# Tuning an antibody against folylpolyglutamate synthase

The target, folylpolyglutamate synthase from Gammaproteobacteria (possibly a single domain): MSESPRVIFDVAHNPHAAEYLTGRLKTLPKRGRVLAVIGMLHDKDIAGTLAWLKSVVDDWYCAPLEGPRGATAEQLLEHLGKGNVYDSVAQAWQAAIDAAQPEDTVLVCGSFHTVAHVMQVIDAGRIGGE

The starting antibody Fv: VH: QVQLQESGPGLVKPSETLSLTCTVSGFSISSDDAHWVRQAPGKGLEWLGVIFTSGKTKYNTPFTSRLTISVDTSKNQFSLKLSSVTAADTAVYYCARLLTSGANHWGQGTLVTVSS VL: EIVLTQSPDFQSVTPKEKVTITCRASQSVDRNLHWYQQKPDQSPKLLIKHASTLLSGIPSRFSGSGSGTDFTLTINSLEAEDAATYYCQQQYEYPYTFGQGTKLEIK

Folding the sequences together gives this model.
């Protein structure tokens, strides 16, 4: 995999972590869009977390997390007002990577589960001859 | 097998409340968001609203003052109430799952006629 | 709200011909645009999700393309059973919206 687009992994699962991430993103050279792959647990402060990230994210790739604690992608869309909705984190990741231009940043965030799943997808692609 | 089935009165008088129930089998309503869509005779599809698994709702703008979507998880049912109906509310009403994971399922639809 | 405008509203088509239906969104929906088929007295049926992904069990003569604001549904060799009304739908933002529909009839 190349460094284009830039890919950032950050759990950012509560408002405090999202504030910190937002500050870090604002210090980066801005050349393209920020495309966020996001899935969250239902029992987190989704509204507060997303309120911070909305200031730096240009387009959203929302996915559900499975199990009784997982928020639906549609619940994320409710708080975001707009965004793409996918059936899984893997699908949201693939869609964001396919849409990204070399100058864009793909951010993977919202839950440890989200970050871990995307890392597994990337590792499987490398094993499969990428 | 996933099934959704709408039920309720087929005739409602103007100014009254239209009330429909969607009975779900093959999945727990607490695990998926649930939607209502309607279609006036000879017209297109109109999205009415959703109830999320959290119990929060989102309604299409024209209906925000008249529409209530609710859920009864013990009966695996969700419902629609539309108050102050007029002839313009005559339509086939569908309950649906609108997930794109292959969980896109619609009830058969029920015609509700608003007439005196 | 995102308005979806389909073209044409109606088309009478000879079997085995290629049919193209367009959907234009009033603002970008990226690839979050879906296509439904509805036959008379039936519920809508999802054909294509995310602009171009064909659902299992849908004949390969159906395809979709596009992103952003301009989308196309194509039926490469129309069959009599394809006579129906077709709707595009966006799930990019609330409220979800549908196009006005395109009715296909067989000549």
């Amino acid at each position: 995999m190349s460094e284009s687009p830039r890919v950032i992994f950050d759990v950012a699962h509560n408002p405090h972590a999202a504030e910190y991430l937002t500050g870090r993103l604002k210090t980066l050279p801005k050349r393209g869009r920020v495309l966020a792959v996001i899935g969250m647990l239902h029992d987190k402060d989704i509204a507060g977390t997303l309120a911070w990230l909305k200031s730096v994210v240009d387009d959203w790739y929302c996915a559900p997390l499975e199990g009784p604690r997982g928020a639906t992608a549609e619940q994320l869309l409710e708080h975001l007002g707009k965004g793409n909705v996918y059936d899984s984190v893997a699908q949201a990741w693939q869609a964001a990577i396919d849409a990204a231009q070399p100058e864009d940043t793909v951010l993977v965030c919202g839950s440890f589960h989200t970050v871990a799943h995307v890392m597994q997808v990337i590792d499987a692609g490398r094993i499969g001859g990428e | 097998q996933v099934q959704l089935q709408e039920s309720g009165p087929g005739l409602v008088k103007p100014s009254e409340t239209l009330s429909l129930t969607c009975t779900v089998s093959g999945f727990s309503i607490s695990s998926d968001d649930a939607h209502w869509v309607r279609q006036a005779p000879g017209k297109g599809l109109e999205w009415l609203g959703v109830i999320f698994t959290s119990g929060k709702t989102k309604y299409n703008t024209p209906f925000t003052s008249r529409l209530t979507i609710s859920v009864d998880t013990s009966k695996n049912q969700f419902s629609l109430k539309l108050s102050s109906v007029t002839a313009a509310d005559t339509a086939v009403y569908y309950c649906a799952r609108l997930l794109t994971s292959g969980a896109n399922h619609w009830g058969q639809g029920t015609l509700v006629t608003v007439s005196s | 709200e995102i308005v979806l405008t389909q073209s044409p509203d109606f088309q009478s088509v000879t079997p085995k011909e290629k049919v193209t239906i367009t959907c234009r969104a009033s603002q970008s929906v990226d690839r979050n645009l879906h296509w439904y088929q509805q036959k008379p007295d039936q519920s809508p049926k999802l054909l294509i999700k995310h602009a171009s992904t064909l659902l299992s069990g849908i004949p390969s003569r159906f395809s979709g393309s596009g992103s952003g604001t301009d989308f196309t549904l194509t039926i490469n060799s129309l069959e009599a059973e394809d006579a129906a009304t077709y709707y595009c739908q966006q799930q990019y933002e609330y409220p979800y919206t549908f196009g006005q529909g395109t009715k296909l009839e067989i000549k």

The binding site combined a target helix carrying Glu74, Gln75, Leu77 and Glu78 with a loop and strand running from Lys82 to Asp87. The antibody's heavy chain (HC) met the helix's polar residues and Asp87, while its light chain (LC) covered Leu77 and followed the strand. Antibody residues carry HC or LC labels and are numbered sequentially along each chain.

All structures and binding effects here are computed predictions that experiments would have to confirm.

## 1. HC leucine 99 to aspartate

HC Leu99, in CDR-H3, rested against target Glu74. Aspartate was predicted to leave binding about the same, so the starting design remained the current lead. The new carboxylate sat near target Asp87, while HC His35, LC Tyr94 and LC Tyr96 gained hydrogen bonds to target Glu74. Those bonds may have offset the charge repulsion.

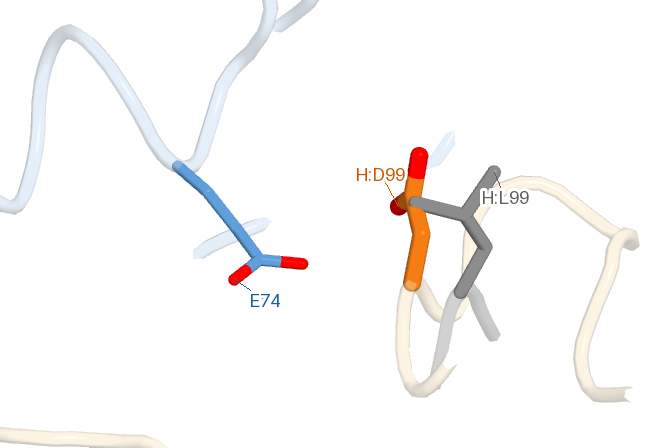
HC leucine 99 (gray) to aspartate (orange), with target Glu74 in blue. Each close-up shows one of several predicted models, with close polar atoms joined by dashes; the text goes by what most predictions agree on, which may be fewer bonds.

## 2. HC leucine 99 to lysine

The same leucine, lying against target Glu74, next gave way to a positive charge. This mutation was predicted to boost binding and was carried forward. HC Lys99 only grazed target Glu74 and Asp87, and LC Tyr94 gained a hydrogen bond to the Glu74 backbone. Lysine probably suited the acidic surroundings even without a salt bridge.

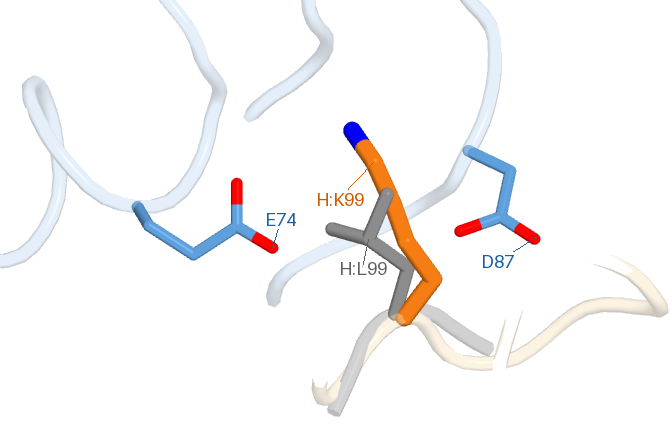
HC leucine 99 to lysine, with target Glu74 and Asp87.

## 3. LC tyrosine 96 to tryptophan

LC Tyr96, in CDR-L3, lay against target Leu77. Tryptophan was computed to be strongly unfavorable relative to the current lead. The variant could not be placed reliably on the target, so its contacts were unknown, but the larger ring may have crowded the helix.

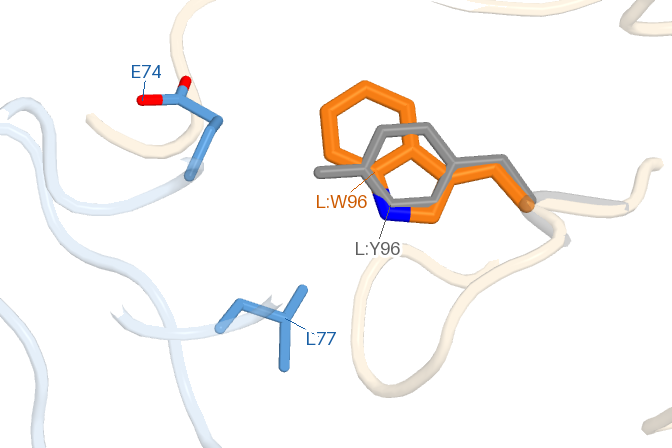
LC tyrosine 96 to tryptophan, overlaid on the earlier pose with target Glu74 and Leu77.

## 4. LC tyrosine 94 to arginine

LC Tyr94 covered target Leu77 and Glu78 and hydrogen-bonded to the backbone of Glu74. Arginine was predicted to diminish binding sharply, and no dependable binding geometry emerged. Despite the acids nearby, a flexible, charged chain was apparently a poor substitute for a flat ring.

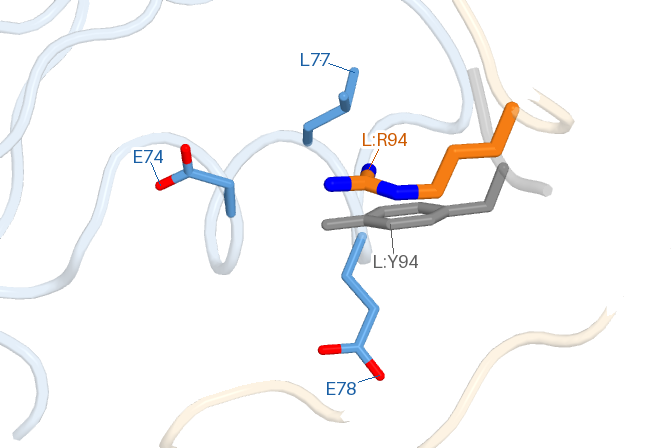
LC tyrosine 94 to arginine, with target Glu74, Leu77 and Glu78.

## 5. LC glutamate 93 to lysine

LC Glu93 leaned on target Lys82. Reversing its charge was computed to be highly unfavorable, and the structure of the complex became uncertain. Repulsion between the two lysines is a plausible cause: although much of the site was acidic, this corner was positive.

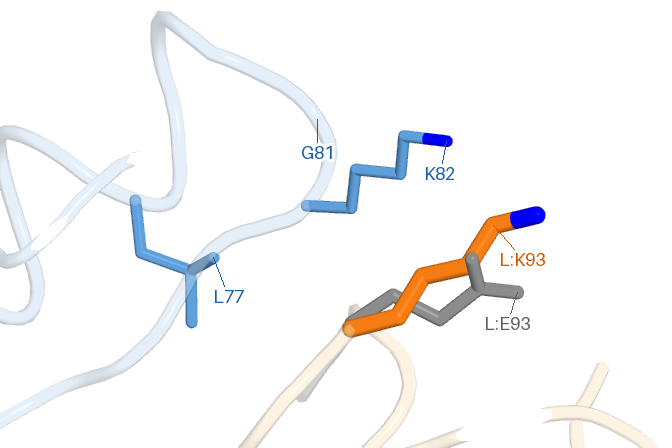
LC glutamate 93 to lysine, with target Leu77, Gly81 and Lys82.

## 6. LC tyrosine 94 to phenylalanine

This mutation removed the hydroxyl from LC Tyr94, which bonded to the target's Glu74 backbone and contacted Leu77 and Glu78. It was predicted to boost binding and joined HC Lys99 in the current lead. Phenylalanine gave up the hydrogen bond but nestled against the same residues. The ring seems to have been what mattered, and the bond may not have repaid the cost of burying a polar group.

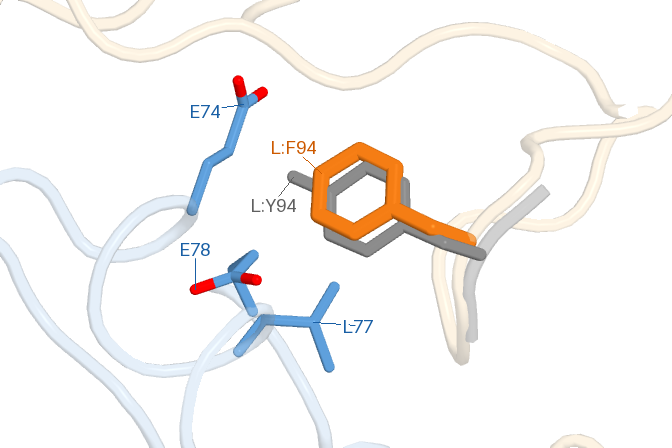
LC tyrosine 94 to phenylalanine, with target Glu74, Leu77 and Glu78.

## 7. LC asparagine 32 to histidine

LC Asn32, in CDR-L1, made only glancing contact with target Gly83, Asn84 and Val85. Histidine was predicted to diminish binding greatly. With no trustworthy pose to inspect, one possibility is that its ring needed more room than the strand allowed.

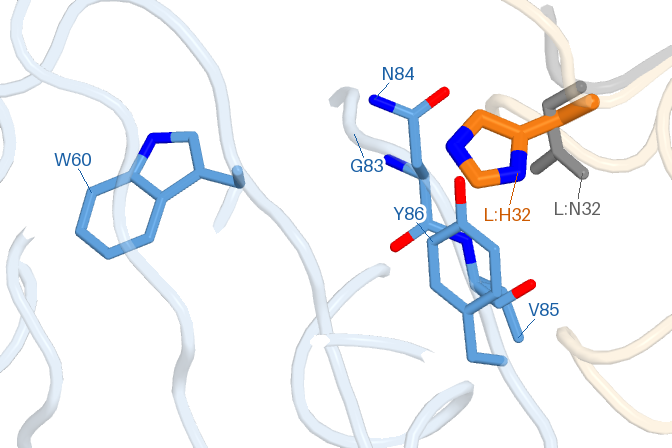
LC asparagine 32 to histidine, overlaid on the earlier pose with target Trp60 and Gly83 through Tyr86.

## 8. HC phenylalanine 52 to asparagine

HC Phe52, in CDR-H2, spanned target Glu74, Gln75 and Glu78. Asparagine was computed to be very unfavorable. The shorter side chain reached only Gln75, suggesting that broad coverage of the helix mattered. Even glutamates offer nonpolar carbon atoms for a ring to rest on.

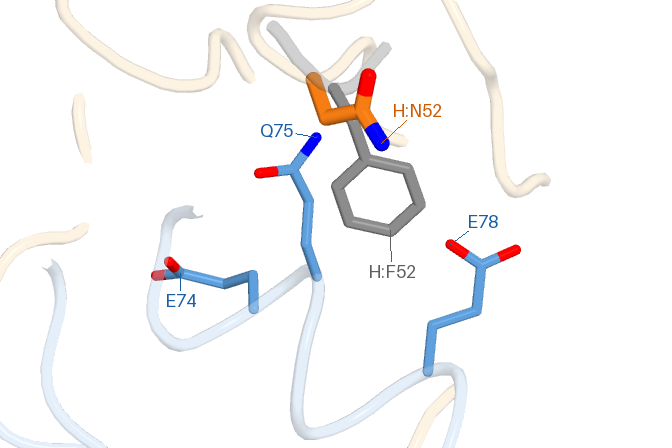
HC phenylalanine 52 to asparagine, with target Glu74, Gln75 and Glu78.

## 9. LC phenylalanine 94 to valine

The ring of LC Phe94 sat against target Glu74, Leu77 and Glu78. Valine was predicted to diminish binding severely, and the antibody's placement was left in doubt. Hydrophobicity alone appeared insufficient, perhaps because a short, branched side chain could not reach across the same surface.

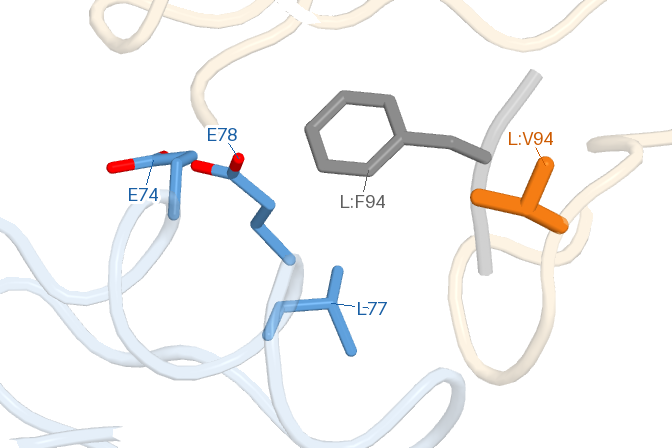
LC phenylalanine 94 to valine, with target Glu74, Leu77 and Glu78.

## 10. LC asparagine 32 to leucine

LC Asn32, which brushed target Gly83, Asn84 and Val85, was swapped for a nonpolar residue of similar shape. The change was computed to be strongly unfavorable and gave no reliable complex. Together with the histidine result, this suggested a need for a compact polar side chain, though asparagine's faint contacts did not explain so large an effect.

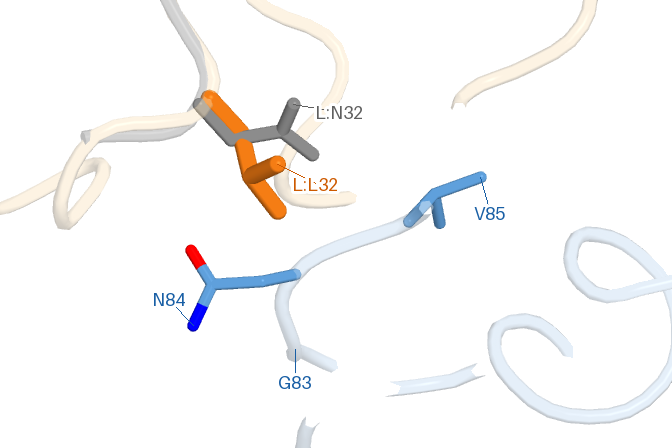
LC asparagine 32 to leucine, overlaid on the earlier pose with target Gly83, Asn84 and Val85.

## 11. HC phenylalanine 52 to tyrosine

Here a hydroxyl was added to the HC ring lying across target Glu74, Gln75 and Glu78. It was predicted to diminish binding greatly. Tyrosine touched the same residues, so the contacts did not account for the loss. The hydroxyl may have been costly to bury without a partner.

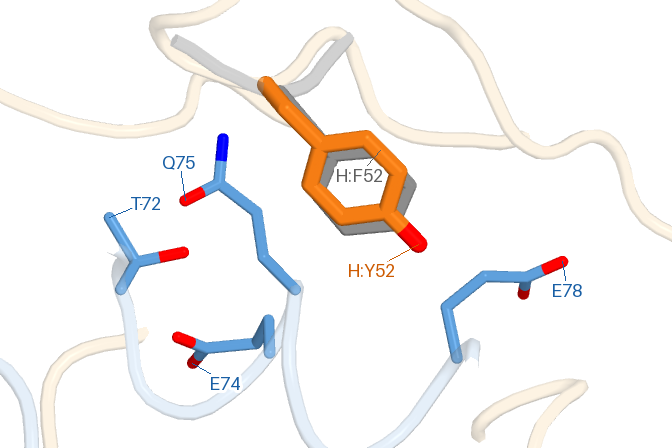
HC phenylalanine 52 to tyrosine, with target Thr72, Glu74, Gln75 and Glu78.

## 12. HC phenylalanine 52 to glutamine

Glutamine put a flexible amide where HC Phe52 met target Glu74, Gln75 and Glu78. It was computed to be highly unfavorable, with the binding mode unresolved. Although longer than asparagine, it presumably still lacked the ring's broad nonpolar face.

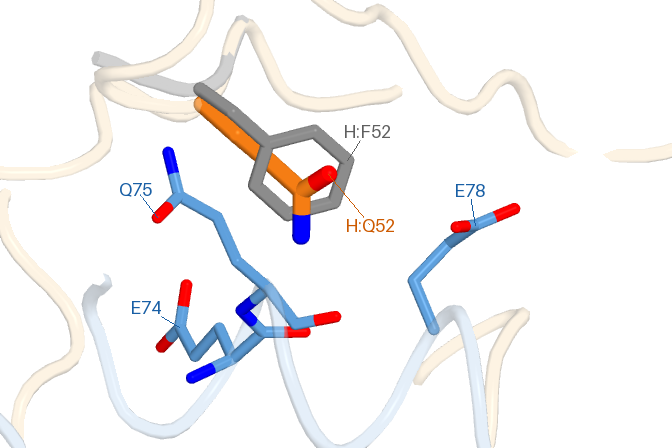
HC phenylalanine 52 to glutamine, overlaid on the earlier pose with target Glu74, Gln75 and Glu78.

## 13. HC aspartate 33 to proline

HC Asp33, in CDR-H1, touched and hydrogen-bonded to target Thr72 while sitting near the like charge of Glu74. Proline was predicted to diminish binding.

The antibody shifted, with the proline and HC Lys99 settling against target Glu74. New hydrogen bonds linked HC Ser54 to target Glu78 and LC Asp30 to target Tyr61. However, HC Phe52 slipped off target Glu74 and Gln75, and HC Lys99 left target Asp87. These losses, along with the Thr72 bond, probably outweighed the gains.

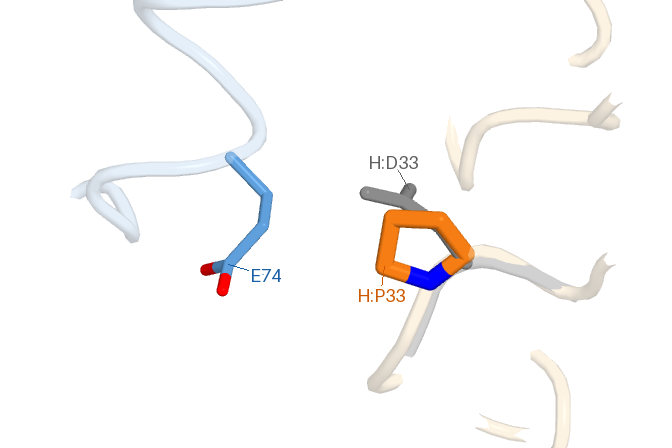
HC aspartate 33 to proline, with target Glu74 and the earlier antibody overlaid on the new pose.

## 14. HC aspartate 33 to glycine

Glycine removed the HC Asp33 side chain that bonded to target Thr72 and lay near Glu74. This was computed to be unfavorable. Glycine made no lasting target contact, and LC Phe94 lost touch with target Glu78, although LC Tyr92 gained a hydrogen bond to target Asp59. Both replacements suggested that the Thr72 bond was worth some charge repulsion.

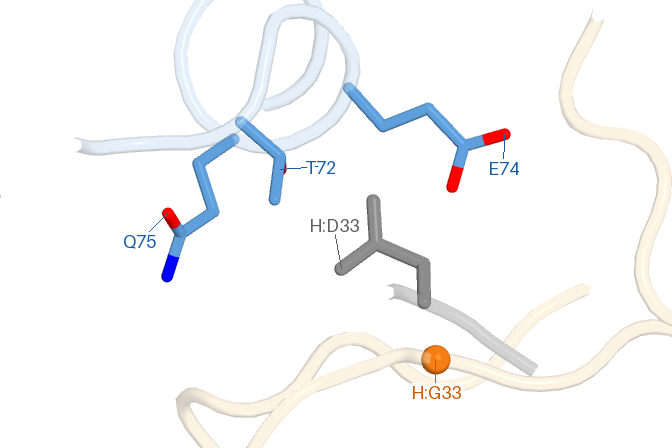
HC aspartate 33 to glycine, with target Thr72, Glu74 and Gln75.

## 15. LC arginine 31 to histidine

LC Arg31 skimmed target Asn84 and Ala99. Histidine was computed to be roughly neutral and was not kept. It still grazed Asn84, while HC Lys58 gained a salt bridge to target Glu78 and HC Ser101 lost its packing against target Asp87. This lightly engaged position seemed to accept either residue.

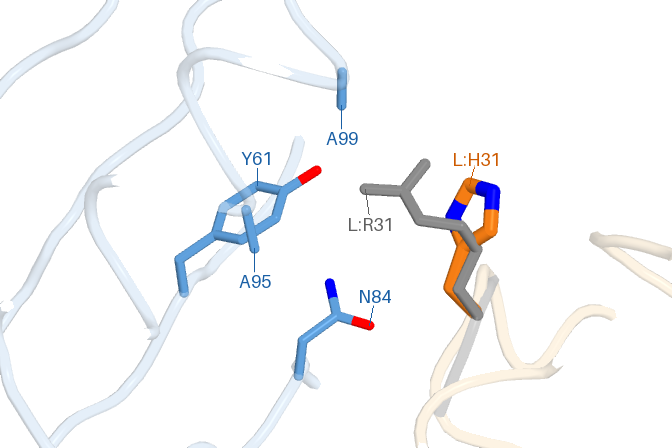
LC arginine 31 to histidine, with target Tyr61, Asn84, Ala95 and Ala99.

## 16. HC glycine 102 to threonine

HC Gly102, in CDR-H3, had no consistent contact with the target. Threonine was predicted to boost binding greatly, and this variant became the current lead.

Threonine made no stable target contact either. Elsewhere, HC Asp33 gained packing against target Glu74, HC Lys58 formed a salt bridge with target Glu78, and HC Ser101 lost packing against target Asp87. That bridge had also appeared in the neutral trial 15, so the contacts offered no clear explanation. Threonine may have steadied the loop by restricting its backbone.

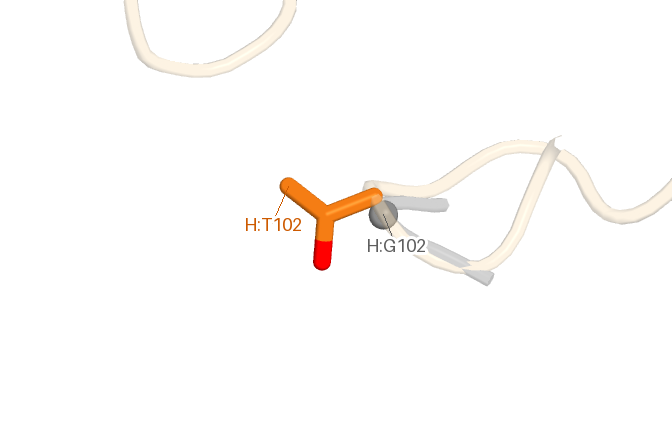
HC glycine 102 to threonine, with no target residue close enough to show.

## 17. HC phenylalanine 52 to asparagine, alongside HC Thr102

HC Phe52 still covered target Glu74, Gln75 and Glu78 when asparagine was tried in the updated lead. The mutation was again predicted to diminish binding sharply. Asparagine touched Gln75 and hydrogen-bonded to Glu78, but target Glu74 lost its packing with HC Asp33 and its bond to HC His35, and the HC Lys58 salt bridge disappeared. The ring may have helped organize these neighboring contacts.

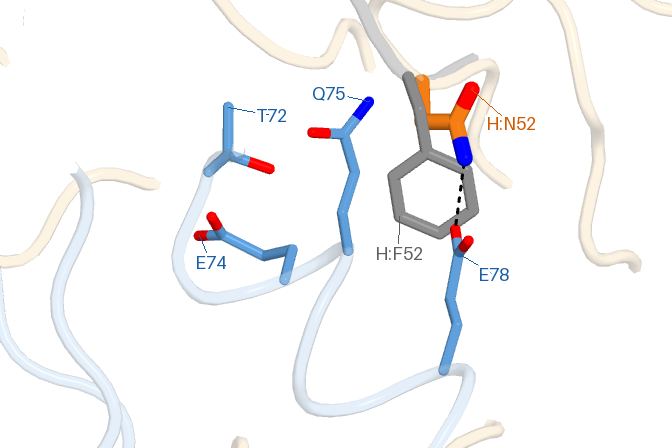
HC phenylalanine 52 to asparagine, with target Thr72, Glu74, Gln75 and Glu78.

## What this target wants from a binder

The best design overall: VH: QVQLQESGPGLVKPSETLSLTCTVSGFSISSDDAHWVRQAPGKGLEWLGVIFTSGKTKYNTPFTSRLTISVDTSKNQFSLKLSSVTAADTAVYYCARLKTSTANHWGQGTLVTVSS VL: EIVLTQSPDFQSVTPKEKVTITCRASQSVDRNLHWYQQKPDQSPKLLIKHASTLLSGIPSRFSGSGSGTDFTLTINSLEAEDAATYYCQQQYEFPYTFGQGTKLEIK

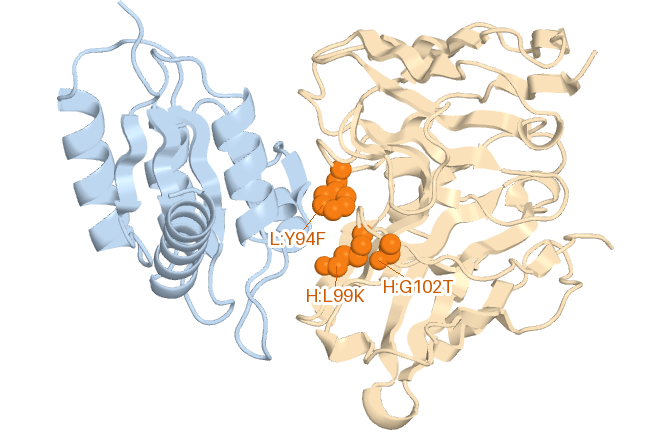
The final complex, with the target in pale blue, the antibody in pale orange and the mutated side chains as orange spheres.

This design combined HC leucine 99 to lysine, LC tyrosine 94 to phenylalanine and HC glycine 102 to threonine. Together they were predicted to boost binding greatly over the start, with a confidently modelled interface.

On the target helix, the predictions favored closely fitted aromatic rings: HC Phe52 across Glu74, Gln75 and Glu78, and LC Phe94 and LC Tyr96 against Leu77. Polar contacts surrounded them, pairing HC Asp33 with target Thr72, HC His35 with target Glu74 and HC Lys58 with target Glu78.

Along the target's loop and strand, they favored acidic LC Glu93 beside Lys82 and compact, polar LC Asn32 beside Asn84. LC Tyr92 and LC His50 bonded to the target backbone there, though neither was varied. In CDR-H3, where HC Thr100 and HC Ser101 hydrogen-bonded to target Asp87, they favored a positive lysine at HC 99 and threonine over glycine at HC 102.

The predictions argued against polar replacements at HC 52, even tyrosine, and against losing the ring at LC 94 or enlarging it at LC 96. They also disfavored lysine at LC 93, histidine or leucine at LC 32, and proline or glycine at HC 33.